Side-chain swaps in a minibinder against carbonic anhydrase

The target is carbonic anhydrase from a Chloroflexota bacterium.

Target sequence: MTTSAEMGTGQSPIDISDWAASDAHAPMFDYASNANRVERAQGFVMFHFDRGSQLLLGDASYGLLQFHWHTPAEHTIEGDEFAAEVHFVHVNEDDQLLVVGTVYRLGEADEGLEQIIAATPPAGEEGDVVPRLSAAYHVPDSDDFFHYVGSLTAAPFSEPVQWYVARTIRTISQRQVEQLEMLAGGANARPLQDLNQRTILCVGCAI

Starting binder, the initial template: MDKYQKLLKKYMNEPGISEEMRALFKNAYRNVDKLKSLPKEEKAKYRKEIKEALDNLDPKDVQQKRLLKILYDIFS

The predicted pose of the binder on its target:
């Protein structure tokens, strides 16, 4: 067996199970910038942001680029499936990627998602609207996060991507799921990928 | 520097490139040798997914198309 045969096998999404608590830094958020445009690509909708929002990991900083959503959720947690997932994509000065994911189960409507739905223009009208949406009201915070090394879940499926999936499960109404799915042109979750030999950590977790 | 690295470096340095697209080109550039050395079965999986993305890509997404065409060729 060669170790080179294992390269390129760190894809996302995954089932998040068998994680270990870690004292590594959890992400902290300093979001303040406004969305500056909406883009539709590859079956999902992205809100792009001005500079000025960042995620902090200890002394490291990652600038917020955009968020987008998936219906149904892409990650599962201990085999549980979720109704929606939002991805916040960040980049550091070395052009390395970090994604924070938040998962939603069916329940009460989410005010933040309602604002996102309201700010999303119809297909073909993205250039006519500057969205009224501040990152400060959509922070993907949680007391703790699952952390692993993965990939983008859409082409080009780049690796490595530092993943943090918020352990706090949010709620979304059935109507909101249907609205998000319609706005993206249909269901858009990538199938689960094999974990292979990767480790999943819980950061910020009580030890 | 091989032909994929030359193209990726060219595109990541184009004026007006977005931060996200520069990061994607740069990630591919850093990993050309690793991507070329993937096992056949992994390459075939990625090639299929990249082809599906290319087939559904909005024609105006020129930078994404360039990146995906390079990756598709690497995985062929």
């Amino acid at each position: 067996m060669t170790t080179s045969a294992e390269m390129g096998t760190g894809q996302s999404p995954i089932d998040i199970s068998d994680w270990a608590a870690s004292d590594a830094h959890a992400p902290m958020f300093d979001y303040a910038s406004n969305a500056n445009r909406v883009e539709r690509a590859q079956g999902f909708v992205m809100f792009h942001f001005d500079r000025g929002s960042q995620l902090l990991l200890g002394d490291a900083s990652y600038g917020l680029l955009q968020f987008h959503w998936h219906t149904p959720a892409e990650h599962t947690i201990e085999g549980d499936e979720f109704a929606a997932e939002v991805h916040f994509v960040h980049v550091n000065e070395d052009d390395q990627l970090l994604v924070v994911g938040t998962v939603y189960r069916l329940g009460e409507a989410d005010e933040g998602l309602e604002q996102i739905i309201a700010a999303t223009p119809p297909a073909g009208e993205e250039g006519d609207v500057v969205p009224r949406l501040s990152a400060a009201y959509h922070v993907p915070d949680s007391d703790d996060f699952f952390h692993y090394v993965g990939s983008l879940t859409a082409a080009p499926f780049s690796e490595p991507v530092q993943w943090y999936v918020a352990r706090t499960i949010r709620t979304i109404s059935q109507r909101q799921v249907e609205q998000l799915e319609m706005l993206a042109g249909g269901a858009n979750a990538r199938p689960l990928q094999d974990l292979n030999q990767r480790t999943i950590l819980c950061v910020g977790c009580a030890i | 520097m091989d032909k994929y690295q030359k193209l990726l470096k060219k595109y990541m340095n184009e004026p007006g490139i977005s931060e996200e697209m520069r990061a994607l080109f740069k990630n591919a550039y850093r990993n050309v040798d690793k991507l070329k050395s993937l096992p056949k079965e992994e390459k075939a999986k990625y090639r299929k997914e990249i082809k599906e993305a290319l087939d559904n890509l909005d024609p105006k997404d020129v930078q994404q198309k360039r990146l995906l065409k390079i990756l598709y060729d690497i995985f062929s």

All structures and outcomes here are computed, and none has been confirmed by experiment.

The first variant carries L38M, and its predicted effect on binding is favorable. Binder L38 sits in a loop, against target M7 and G8. Methionine keeps the M7 contact, and binder L35 now reaches M7 too. A flexible, unbranched side chain may let these nonpolar groups settle together more easily. As the best design so far, this variant becomes the template.

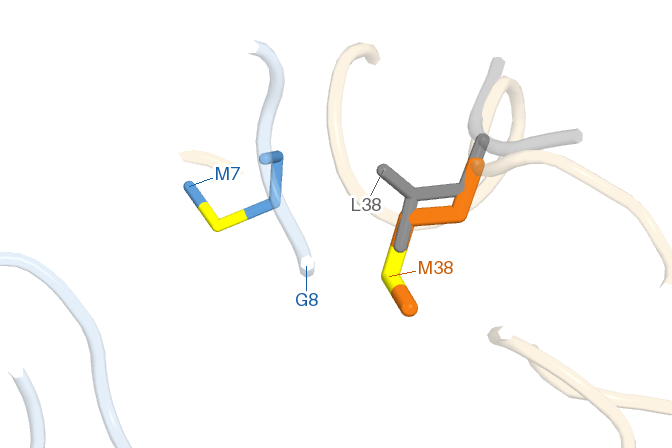
L38M beside target M7 and G8, with the old side chain in gray, the new one in orange and target residues in blue. Dashes in these pictures mark polar contacts in a single prediction; the text counts only contacts that most of the models share.

With N27F, predicted binding drops sharply. Binder N27, in helix 2, forms a hydrogen bond to the backbone of target E159. Phenylalanine has no polar group to replace it and needs much more room. The variant cannot be placed reliably on the target, so either cause is only an inference. The template keeps N27.

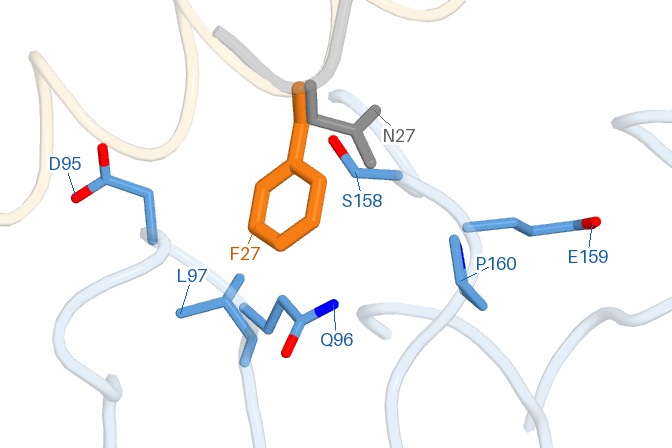
N27F among target residues D95 to L97 and S158 to P160.

Next to the template, the N27D variant is predicted to bind far worse. It also lacks a dependable bound structure and is set aside. Aspartate is about the size of asparagine, so bulk cannot explain both results. Neither replacement can donate a side-chain hydrogen bond, which suggests that the amide's link to the target E159 backbone matters.

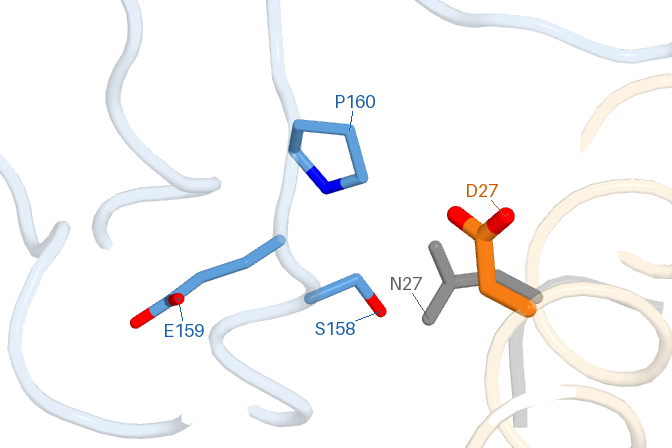
N27D beside target S158, E159 and P160.

The binder bearing A23H falls far short of the template in predicted binding. Binder A23, in helix 2, rests against target D95. Histidine keeps that contact, hydrogen-bonds to D95 and reaches target V91, but binder R22 loses its salt bridge to D95. The ring may disturb a neighbor worth more than the contacts it adds, and alanine stays.

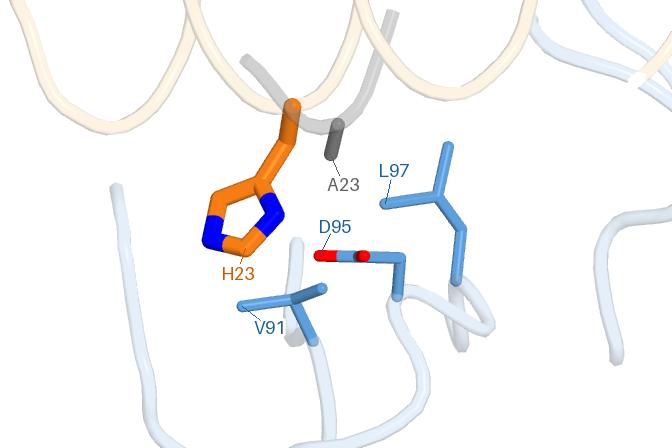
A23H with target V91, D95 and L97.

The modelled interaction of the K34M variant loses strength against the template. Both side chains touch target M7 from helix 2, but with methionine here, binder L35 loses its contact with M7. That loss may explain why a more hydrophobic residue does not help. K34 is retained.

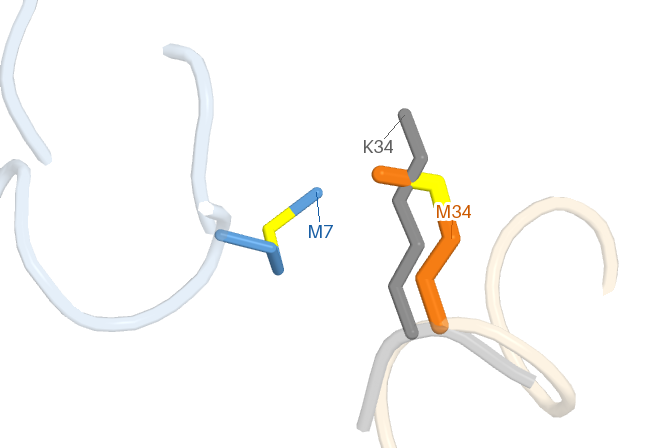
K34M next to target M7.

For Y46L, the computed effect on binding is favorable. Binder Y46, in helix 3, lies against target G8 and Q11 and hydrogen-bonds to Q11. Leucine instead meets target F157, while binder E42 gains contact with G8. Nonpolar packing on the phenyl ring seems to be worth more than the tyrosine's hydrogen bond. The template now carries L38M+Y46L.

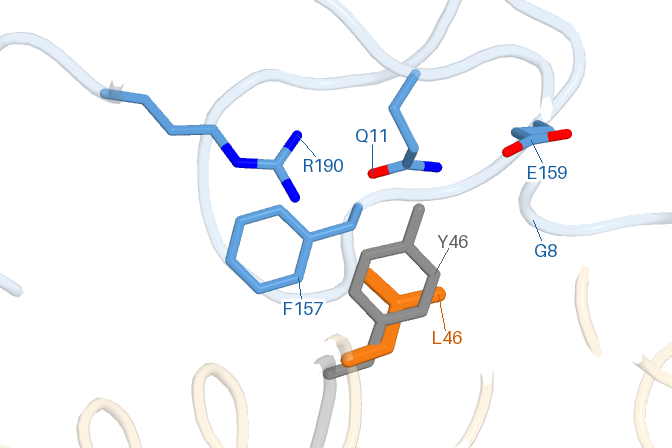
Y46L with target G8, Q11, F157, E159 and R190.

With Q64A+L67Q, predicted binding goes down steeply. In binder helix 4, Q64 hydrogen-bonds to the backbone of target A155, and L67 presses against target P156. The swaps remove the bonding amide from one position and make the other polar, and no trustworthy pose results. Their separate effects are unknown, and neither is kept.

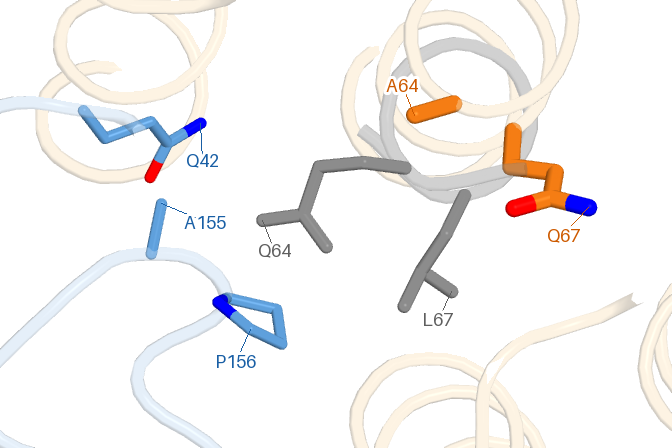
Q64A+L67Q laid onto the template's pose, near target Q42, A155 and P156.

Compared with the template, the L35K variant is expected to bind much worse. Binder L35, in helix 2, touches target M7, whereas the lysine variant has no clear placement on the target. A likely cause is the cost of putting a charge into nonpolar surroundings. The template is unchanged.

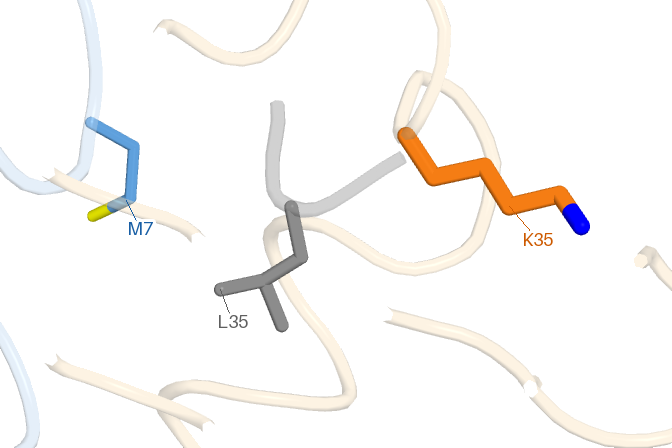
L35K overlaid on the template's pose, beside target M7.

The binder bearing L24D+E49Y is predicted to underperform the template by a wide margin. Binder L24, in helix 2, contacts target P156. Binder E49, in helix 3, lies along target F157 and forms a salt bridge with target R190. The pair puts a charge at a nonpolar contact and removes one from an ion pair. Either could be responsible, since the bound arrangement is uncertain, and both are dropped.

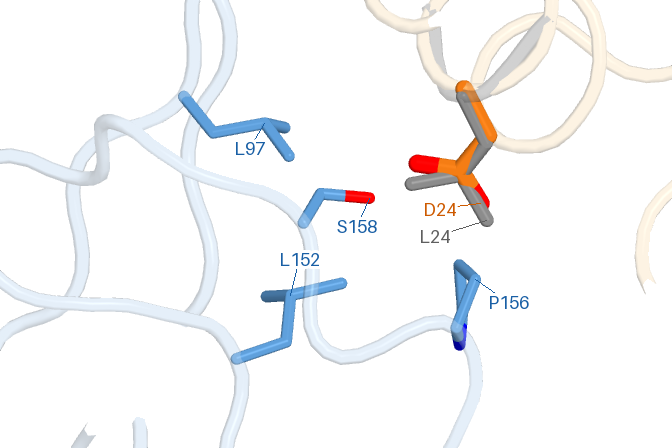
L24D laid onto the template's pose, with target L97, L152, P156 and S158.

The predicted interaction of the R66K variant keeps about the strength of the template. Neither side chain at this helix 4 position makes lasting contact with the target, and both are positive, so little change is unsurprising. The template keeps R66.

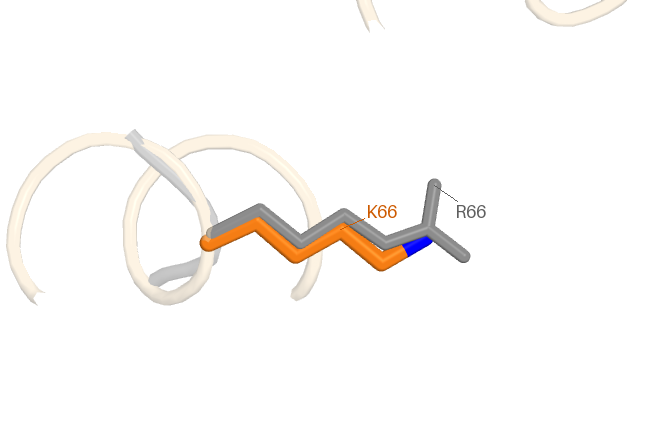
R66K, with no target residue close enough to draw.

The predicted effect of M38E on binding is unfavorable. In the current template, binder M38 touches target M7 and G8. Glutamate moves to target T9 and lies near the like charge of target E159. Binder N31 and K34 trade their M7 contacts for a backbone hydrogen bond and a salt bridge, respectively, with E159. Binder P39 leaves target E6, while binder R22 gains packing against target D95. The new contacts apparently fail to repay the repulsion and lost packing, so M38 stays.

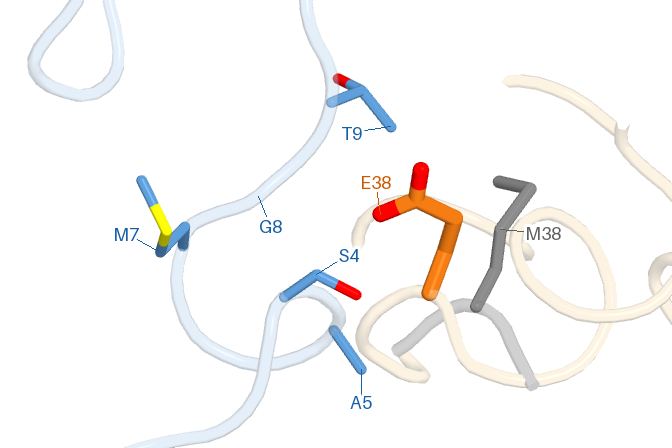
M38E with target S4, A5, M7, G8 and T9.

With L68A, computed binding falls heavily. Binder L68, in helix 4, covers target A155 and P156. Alanine is still nonpolar but is probably too short to fill that space, and the variant has no reliable pose. Leucine remains.

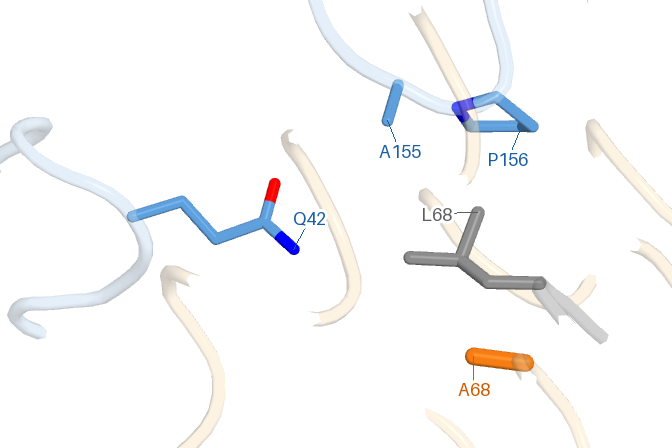
L68A superimposed on the template's pose, near target Q42, A155 and P156.

Next to the template, the K10Y+P39S variant is predicted to bind better. Binder position 10, in helix 1, has no persistent target contact as lysine or tyrosine. Binder P39, in a loop, rests on target E6, which serine only grazes. These contacts do not explain the gain, and neither swap can take the credit alone. Both join the template.

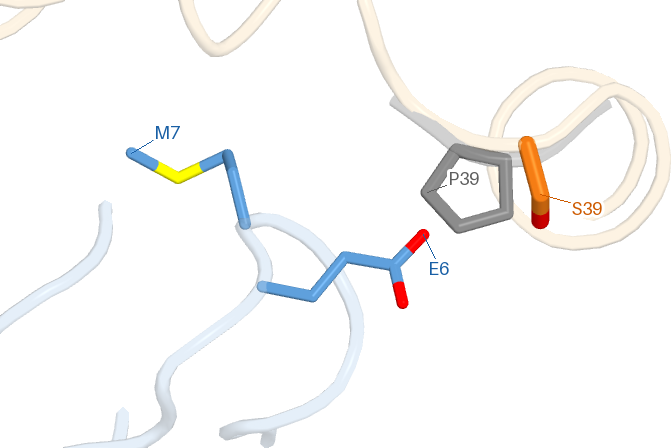
P39S beside target E6 and M7.

The binder bearing L35V+E42S performs about like the template in predicted binding. In helix 2, valine barely reaches target M7, which leucine contacts, and in helix 3, serine touches target G8 as glutamate does. Unless the swaps offset each other, this suggests that L35K suffers more from its charge than from a lost contact. Neither is carried forward.

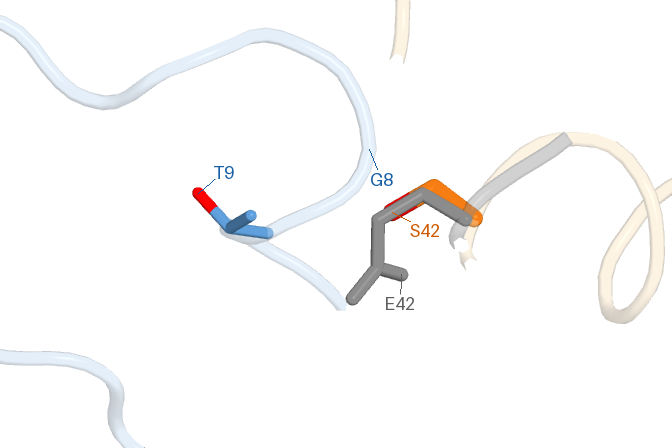
E42S beside target G8 and T9.

The modelled interaction of the K26E+E49M variant is far weaker than the template's. Binder K26, in helix 2, lies against target D95 and pairs with its charge, while binder E49 pairs with target R190. The swaps rule out both salt bridges and may bring two acids together at D95. No dependable pose emerges and the effects cannot be separated. The template stands.

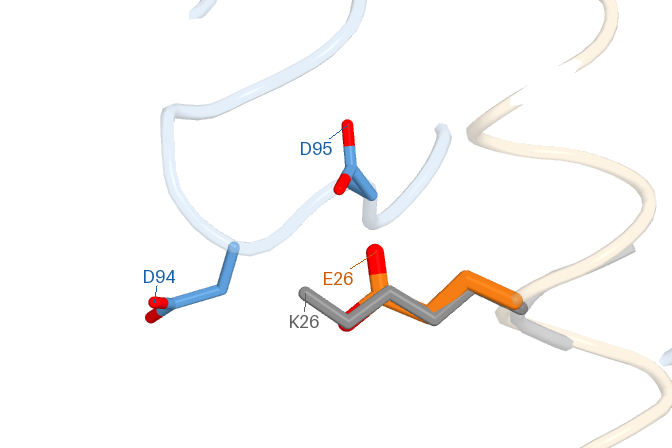
K26E laid onto the template's pose, with target D94 and D95.

For R30P, the predicted effect on binding is strongly unfavorable. Binder R30 hydrogen-bonds to the backbone of target D94. Proline cannot make that bond and probably also distorts helix 2, which carries many interface residues. The variant's placement is uncertain, and R30 stays.

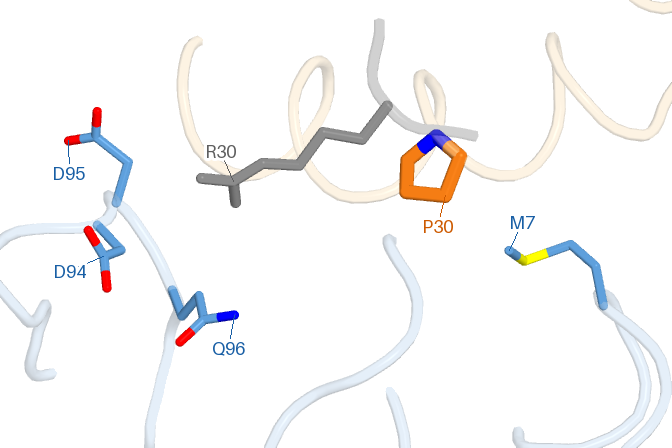
R30P overlaid on the template's pose, near target M7, D94, D95 and Q96.

The best design overall carries K10Y+L38M+P39S+Y46L and is predicted to bind far better than the starting binder, with a confidently modelled interface.

Final sequence: MDKYQKLLKYYMNEPGISEEMRALFKNAYRNVDKLKSMSKEEKAKLRKEIKEALDNLDPKDVQQKRLLKILYDIFS

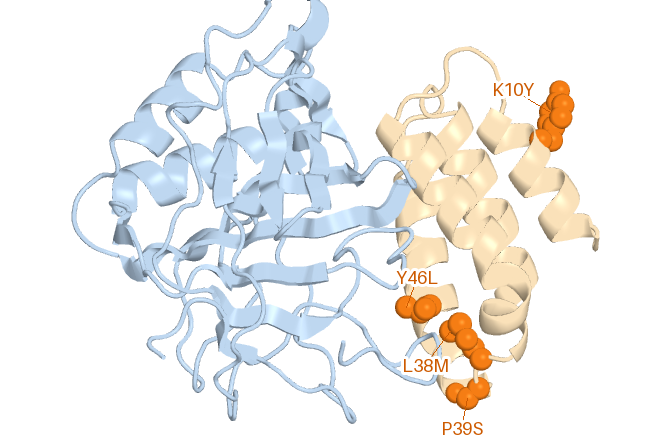
The whole final complex, with the target in pale blue, the binder in pale orange and side chains that differ from the start as orange spheres.

The predictions favor a binder that covers the target's A155, P156 and F157 loop with sizeable aliphatic side chains, here L24, L46, I50, L67, L68 and L71. Single swaps support leucine over tyrosine at 46 and over alanine at 68. Around target M7, they favor methionine at binder position 38, lysine over methionine at 34, and a nonpolar residue at 35. Binder Y10 and S39 are favored as a pair, for unclear reasons.

Among polar contacts, the predictions favor keeping binder N27, R30 and Q64 for hydrogen bonds to the target backbone, positive R22 and K26 facing target D95, and negative E49 facing target R190. The evidence for Q64, K26 and E49 comes only from paired swaps, and that for R22 is indirect. On the binder, they disfavor a bulky ring at 23, loss of the amide at 27, proline within helix 2, and new charges at nonpolar contacts such as 35 and 38.